Mutating a helical minibinder against Streptomyces DsbA

The starting design was a 64-residue minibinder with three helices, set against a largely helical face of disulfide bond formation protein DsbA from Streptomyces. Every structure and binding outcome described here was computed, not measured in an experiment.

Target sequence: MSDSTPAAPVVLDLWCDLECPDCHRALDDVRALRARYGDRVEIRLRHFPLEKHKHAYAAAQAAEEAIEQGRGWPYIEALLARTDDLSGTGEPVLLDVARELGLDVEELDTALIDGRHLLIVDADHAEGKAIGVTGTPTYVIGEERLDGGKSQDGLRERIEEIIDGTQAARGR

Starting binder sequence: MFERAIELYRELIAASPDPGSPKAEAYRLQLDILRDARDGRFPRGSKDYKRARRHERSAMRRLR

Backbone model:
Amino acid sequence: MSDSTPAAPVVLDLWCDLECPDCHRALDDVRALRARYGDRVEIRLRHFPLEKHKHAYAAAQAAEEAIEQGRGWPYIEALLARTDDLSGTGEPVLLDVARELGLDVEELDTALIDGRHLLIVDADHAEGKAIGVTGTPTYVIGEERLDGGKSQDGLRERIEEIIDGTQAARGR
Amino acid sequence: MFERAIELYRELIAASPDPGSPKAEAYRLQLDILRDARDGRFPRGSKDYKRARRHERSAMRRLR
Repeated sequence: MSDSTPAAPVVLDLWCDLECPDCHRALDDVRALRARYGDRVEIRLRHFPLEKHKHAYAAAQAAEEAIEQGRGWPYIEALLARTDDLSGTGEPVLLDVARELGLDVEELDTALIDGRHLLIVDADHAEGKAIGVTGTPTYVIGEERLDGGKSQDGLRERIEEIIDGTQAARGR
Repeated sequence: MFERAIELYRELIAASPDPGSPKAEAYRLQLDILRDARDGRFPRGSKDYKRARRHERSAMRRLR
């Protein structure tokens, strides 16, 4: 059996607004990249709540609480499938999704009230602005920023090229 | 225990463009919670201590 020490995964940041319907479409890329690369890619949700989406900050905090409870991506996917409901109904949707997934709903509601995750969301937003994110979804991998909001033609292929190239450079 | 999270909140508050904003006030309250826990003002099994630990854990995830 060769070396059991795993190479560090290639990190792909998905800059996302959880009230943004375009971010729901980006989940197809997330699923495909995970299926292809497994543990060789780490896909991180980075928060970029847009000012026009009045529930986006709360949704980001709810997602961080779902991550704390071990159900981050199921929560994110379920919420992104309901962006119209979130825009129309608001924060009750956050609790409904949590309940449907068997999360500790009372703790998630408490996290929204006490703001424990606000630092993560606000720091992400500020970093996204500093590196040139202007809309969602935006992929950042290595030093490349790839806009996925209007057209995704060739986008997944470009991400795969970058992952493959990074792994070749590391000797894997 | 709590010192790194306290430093992050202090840096975030100091960098705030609007120190009078509701967000900046929220950060100051969160910092006070962390300081109280560090200084032993909450019993280790209490709800307040556990809340402070959750704030610390979230802040430390941002460093990651």

The binder's third helix made most of the contacts. Its R54, R57, R61 and R62 formed salt bridges with acidic target residues, while its H55 and S58 lay against the target stretch from D114 to H117. Binder Y9 and L12 on the first helix touched target L119, and binder K23 and Y27 on the second met target D122. Each candidate was made from the running best, initially this design, and compared with it.

The first candidate was R62F. Binder R62 rested on target L119, I120 and A123 and formed salt bridges with D124 and E127, close to the target's positively charged R46. The modelled interaction got weaker. The mutant could not be placed reliably on the target, but a plausible cost was the loss of charge pairing, which phenylalanine cannot supply.

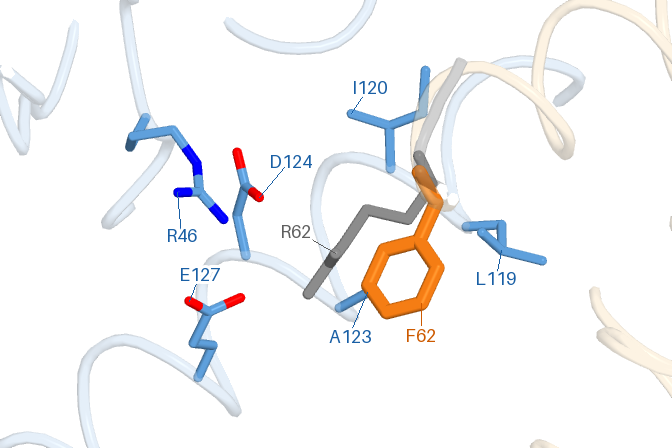
R62F overlaid on the earlier pose near target L119, D124 and E127, with the old side chain gray, the new one orange and target residues blue. These views use one predicted model apiece and draw its polar contacts as dashes; the discussion ignores those that don't recur across predictions.

S58P+R62N changed the same arginine along with binder S58, which hydrogen-bonded to target H117 and the backbone of target R116. This pair weakened the modelled interaction and left its geometry uncertain. Proline tends to disrupt helices, and asparagine lacks arginine's reach and charge, so either could have been responsible.

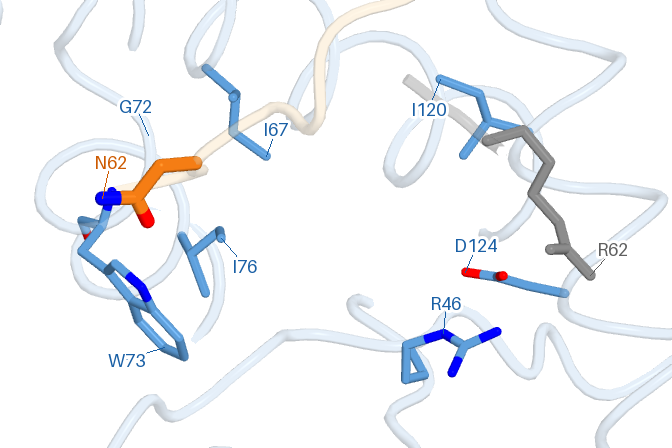
R62N overlaid on the earlier pose, with target residues including R46, W73, I120 and D124.

In Q30L+R62Y, the arginine was replaced together with binder Q30, a second-helix residue that only grazed target D114, G115 and R116. The predicted interaction came out weaker. No dependable arrangement emerged, so the loss of R62's salt bridges was only one possible explanation, and the leucine's share was unknown.

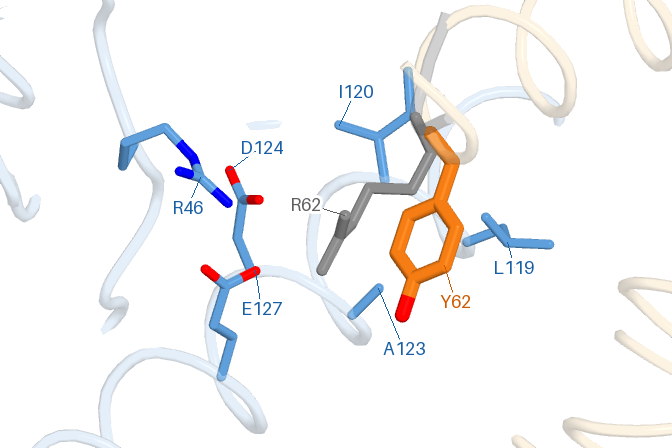
R62Y overlaid on the earlier pose beside target L119, I120, A123, D124 and E127.

R57L replaced a third-helix arginine that formed a salt bridge with target E68. The result was a weaker modelled interaction, with no clear placement of the binder. Leucine suits a helix but cannot pair with a carboxylate, which suggested that the charge was useful here.

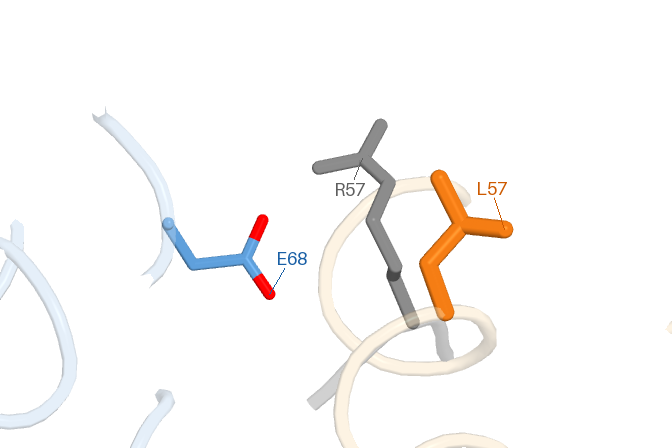
R57L overlaid on the earlier pose next to target E68.

R57N+R61Y altered that position and the one a turn further along. Binder R61 paired with target E64 and E68, hydrogen-bonded to the E64 backbone and leaned on target I120. The modelled interaction weakened, and the starting design remained the running best. New contacts could not be assigned with confidence, though removing positive charge opposite an acidic patch was a likely cause.

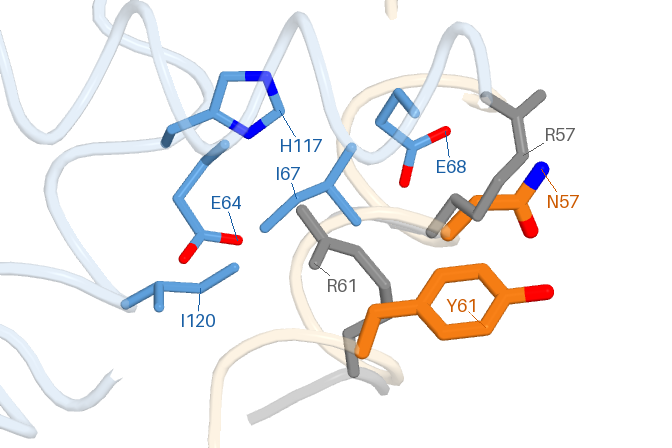
R57N+R61Y overlaid on the earlier pose near target E64, E68, H117 and I120.

Next came E25D+R54K. Binder E25 had no consistent target contact, while binder R54 formed a salt bridge with target E107 and pressed against both it and the like-charged target R116. The modelled interaction got stronger, making this the running best. K54 kept the salt bridge and stayed beside R116, and binder H55 gained a hydrogen bond to the R116 backbone. Lysine's smaller charged group may have fitted better there, although E25D could also have contributed.

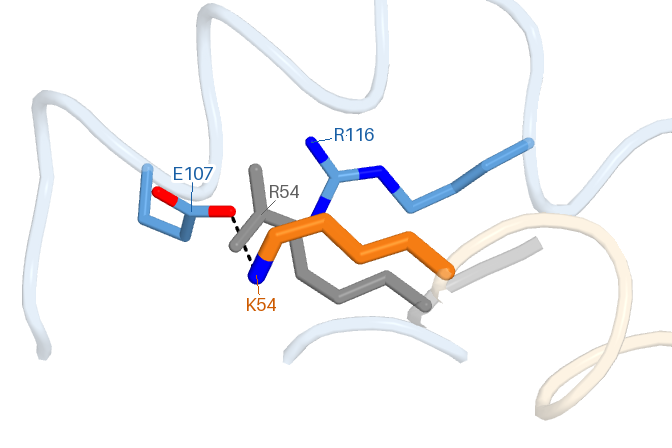
R54K with target E107 and R116.

K23F+H55I introduced hydrophobic side chains on the second and third helices. Binder K23 had formed a salt bridge with target D122, and binder H55 had touched target D114 and R116 and hydrogen-bonded to their backbones. The modelled interaction became much stronger, and both mutations were carried forward. F23 settled against target Y57 and L118, while I55 only brushed D114 and R116. Binder Q30 now hydrogen-bonded to the backbone of target D114 and G115, although binder Y27 lost its packing on D122 and binder R61 its hydrogen bond to target E64. Replacing histidine may have let Q30 engage the loop, but neither mutation was tested alone.

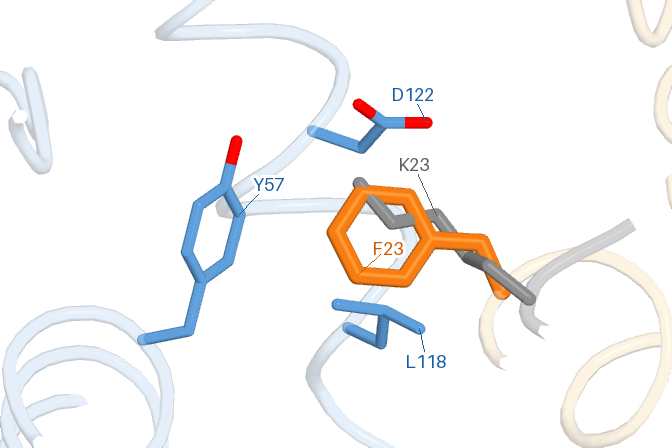
K23F among target Y57, L118 and D122.

F23K+E56F took the binder's ring away from target Y57 and L118 and changed binder E56, which had no regular partner on the target. The predicted interaction was essentially unchanged, so the running best stood. K23 touched L118 and recovered its salt bridge with target D122, while F56 found no lasting contact. The salt bridge may have compensated for the lost aromatic packing.

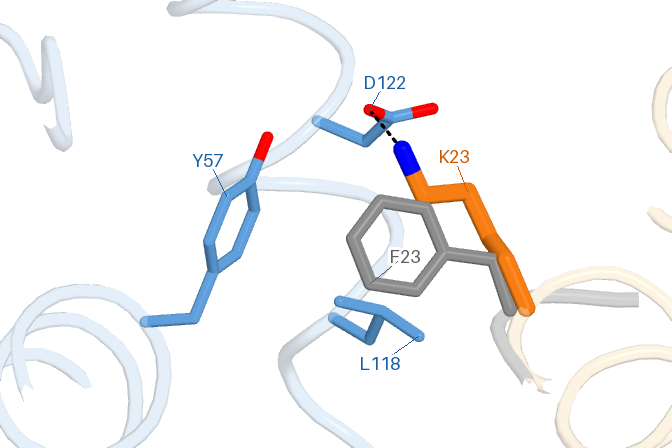
F23K beside target Y57, L118 and D122.

R62W put tryptophan in place of the binder arginine that, by this stage, lay against target L119 and A123. The modelled interaction got much weaker. W62 touched both residues and target I120 as well, so the contacts did not explain the drop. The site may have favored a flexible, charged side chain over a rigid ring.

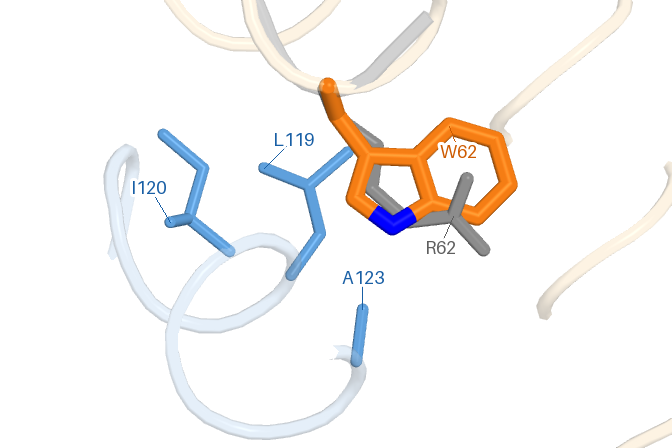
R62W against target L119, I120 and A123.

E7A+F23K combined a change at binder E7, which made no sustained target contact, with removal of the ring resting on target Y57 and L118. The modelled interaction held about level, and neither mutation was kept. A7 stayed out of the interface, and K23 again met L118 and paired with target D122. Lysine and phenylalanine seemed comparable in this background, hinting that H55I had mattered in the earlier gain.

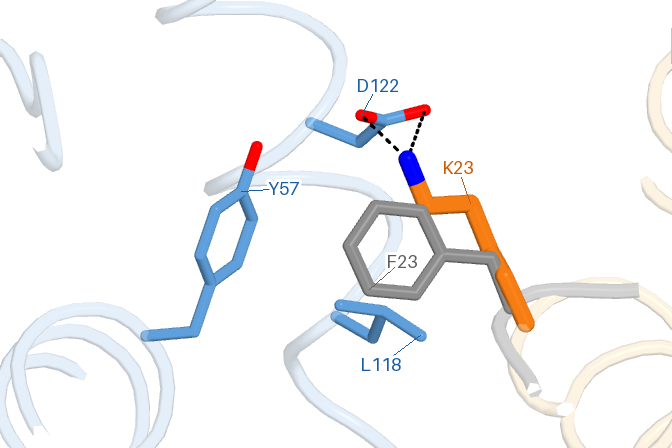
F23K, from E7A+F23K, with target Y57, L118 and D122.

Q30R changed only the binder glutamine that hydrogen-bonded to the backbone of target D114 and G115. A far weaker modelled interaction followed, without a trustworthy bound structure. Arginine may have been too long to reproduce those bonds, and it would have brought positive charge near target R116.

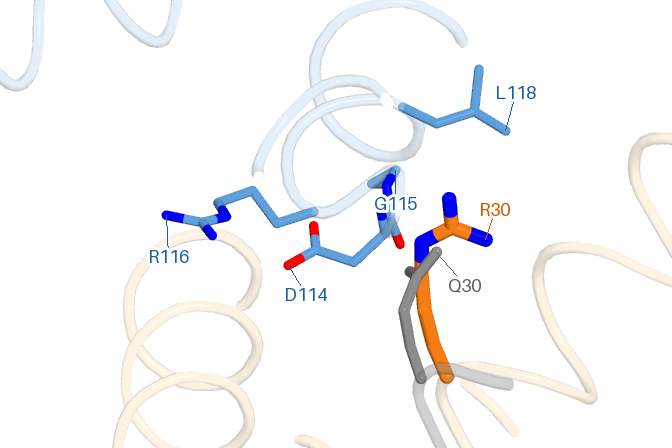
Q30R near target D114, G115, R116 and L118.

Y9V shrank a residue on the binder's first helix that rested on target L119. The modelled interaction strengthened, and this candidate became the running best. V9 scarcely reached L119, but binder L29 gained contact with target I113, binder R51 with target T110, and binder R62 hydrogen-bonded to the L119 backbone. In exchange, binder L12 left L119, S58 lost its bond to target H117, and R61 lost its salt bridge to target E68. Removing the bulky ring probably let the binder settle differently.

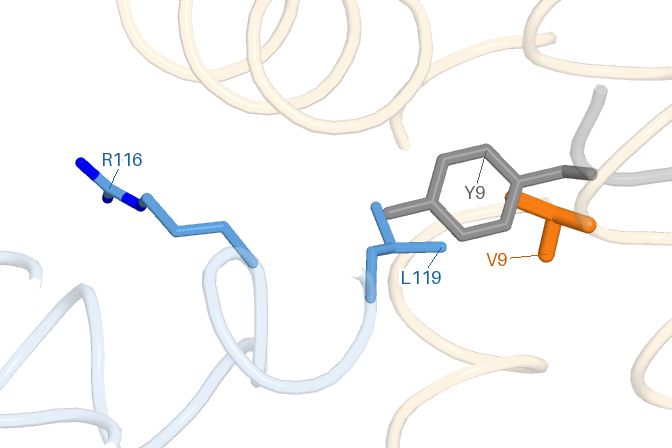
Y9V with target R116 and L119.

Q30T+I55L replaced the binder glutamine bonded to the target's D114 and G115 backbone, plus binder I55, which lightly touched target D114, R116 and L119. The predicted interaction was much weaker, and the binder's position was unresolved. Threonine was probably too short to reach the loop, though leucine's different branching could also have hurt.

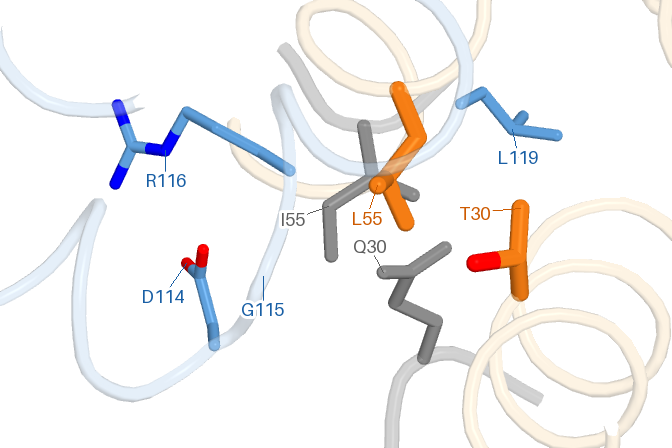
Q30T+I55L around target D114, G115, R116 and L119.

F23K+K54R restored two starting residues. Binder F23 sat on target Y57 and L118, and binder K54 paired with target E107 beside target R116. Together the mutations weakened the modelled interaction sharply. Yet K23 regained target D122, R54 kept the E107 salt bridge, and binder L12 returned to target L119, so the contacts offered little explanation. The earlier tolerance of F23K pointed toward K54R, but that tolerance had been seen before Y9V.

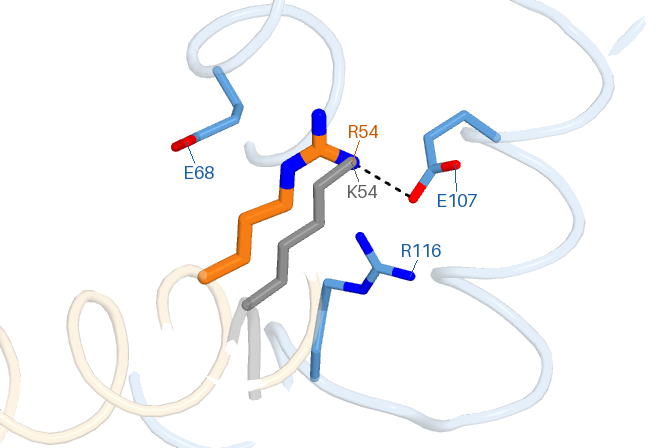
K54R with target E68, E107 and R116.

F23L+R62L placed leucine at two binder sites: F23, against target Y57 and L118, and R62, which touched target L119 and A123 and bonded to the L119 backbone. The modelled interaction ended up far weaker. L23 retained only L118, and L62 touched L119 and target I120 without the hydrogen bond. Binder I55 gained packing on target R116, while binder R51 left target T110. Lost aromatic contact and the loss of arginine's polar tip were both plausible causes.

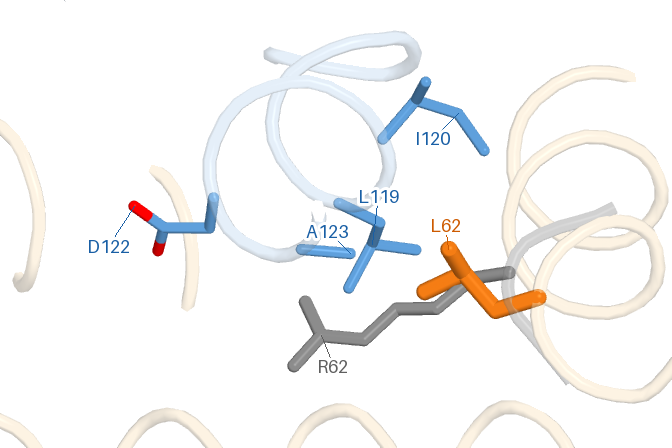
R62L near target L119, I120, D122 and A123.

R51F+R57I exchanged two binder arginines. R51 touched target T110 and formed a salt bridge with target D114 near R116, while R57 paired with target E68. The computed interaction weakened greatly. F51 lay against D114 and R116, and I57 had no stable contact. Binder L8, V9 and L12 gained packing on target L119, but binder L29 left target I113 and D114, and Q30 lost its bond to D114. The added hydrophobic contact apparently could not make up for the missing salt bridges and looser hold on the loop.

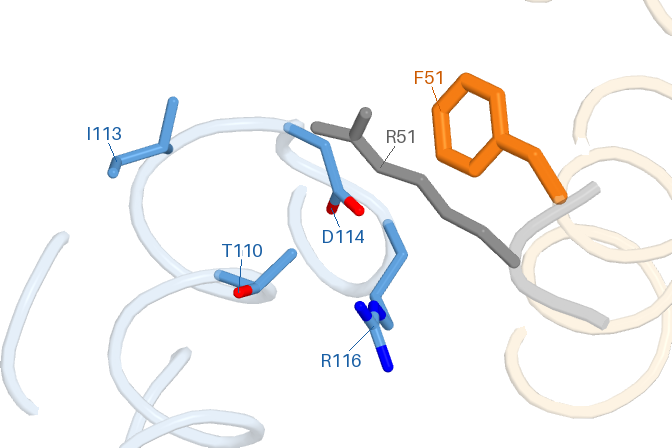
R51F among target T110, I113, D114 and R116.

Q30H+K54Y replaced the binder's glutamine at the backbone of target D114 and G115 and its lysine paired with target E107. The modelled interaction got much weaker. H30 preserved the backbone bonds and touched target L119, while Y54 lay against target R116, H117 and I120 and hydrogen-bonded to H117. The E107 salt bridge disappeared, as did the contacts gained with Y9V. Those losses probably outweighed the new packing, though neither mutation could be singled out.

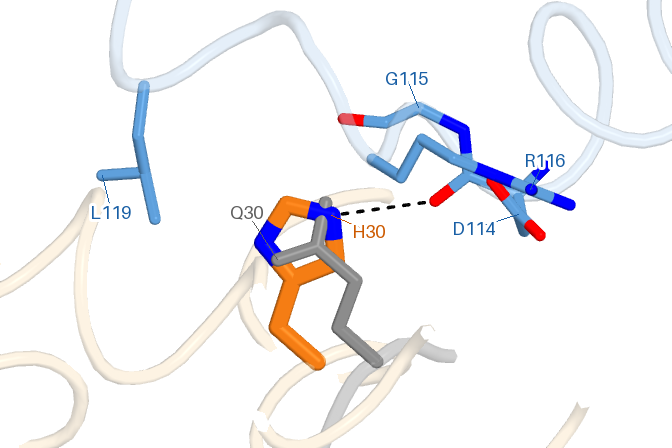
Q30H beside target D114, G115, R116 and L119.

The best design overall carried Y9V+K23F+E25D+R54K+H55I. Its modelled interaction was much stronger than that of the starting design, and its interface was predicted with confidence.

Final binder sequence: MFERAIELVRELIAASPDPGSPFADAYRLQLDILRDARDGRFPRGSKDYKRARKIERSAMRRLR

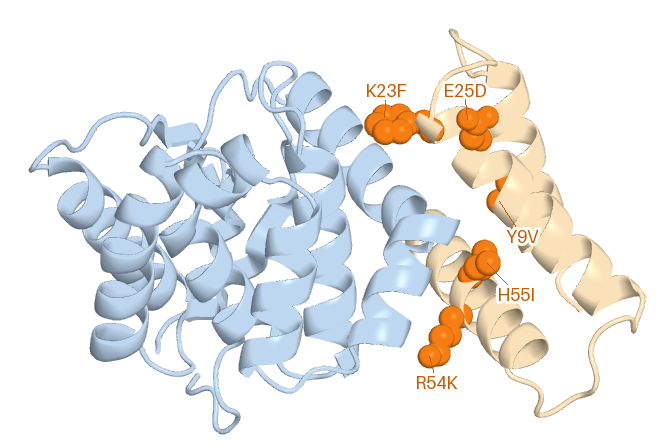
The final complex, with the target pale blue, the binder pale orange and side chains that differ from the start shown as orange spheres.

The predictions favored a binder with a positively charged third helix facing the target's acidic residues. Binder K47, R51, K54, R57 and R61 paired with target E106, D114, E107, E68 and E64, respectively. Lysine appeared preferable to arginine at binder position 54, although the evidence came from paired mutations. At position 62, arginine offered both packing and a hydrogen bond at target L119, and every candidate that replaced it had a weaker predicted interaction.

Around the target's loop, the models favored binder Q30 for bonding to the backbone of target D114 and G115, with binder S58 bonding to that of target R116. Binder F23, Y27 and L29 supplied hydrophobic cover for target Y57, L118, L119 and I113, though lysine was tolerated at position 23 in an earlier background. Binder positions 9 and 55 did well with valine and isoleucine, which hardly touched the target. The changes to avoid, according to these predictions, were replacing Q30 and trading the third helix's interface charges for neutral or aromatic side chains, even when the trade added packing.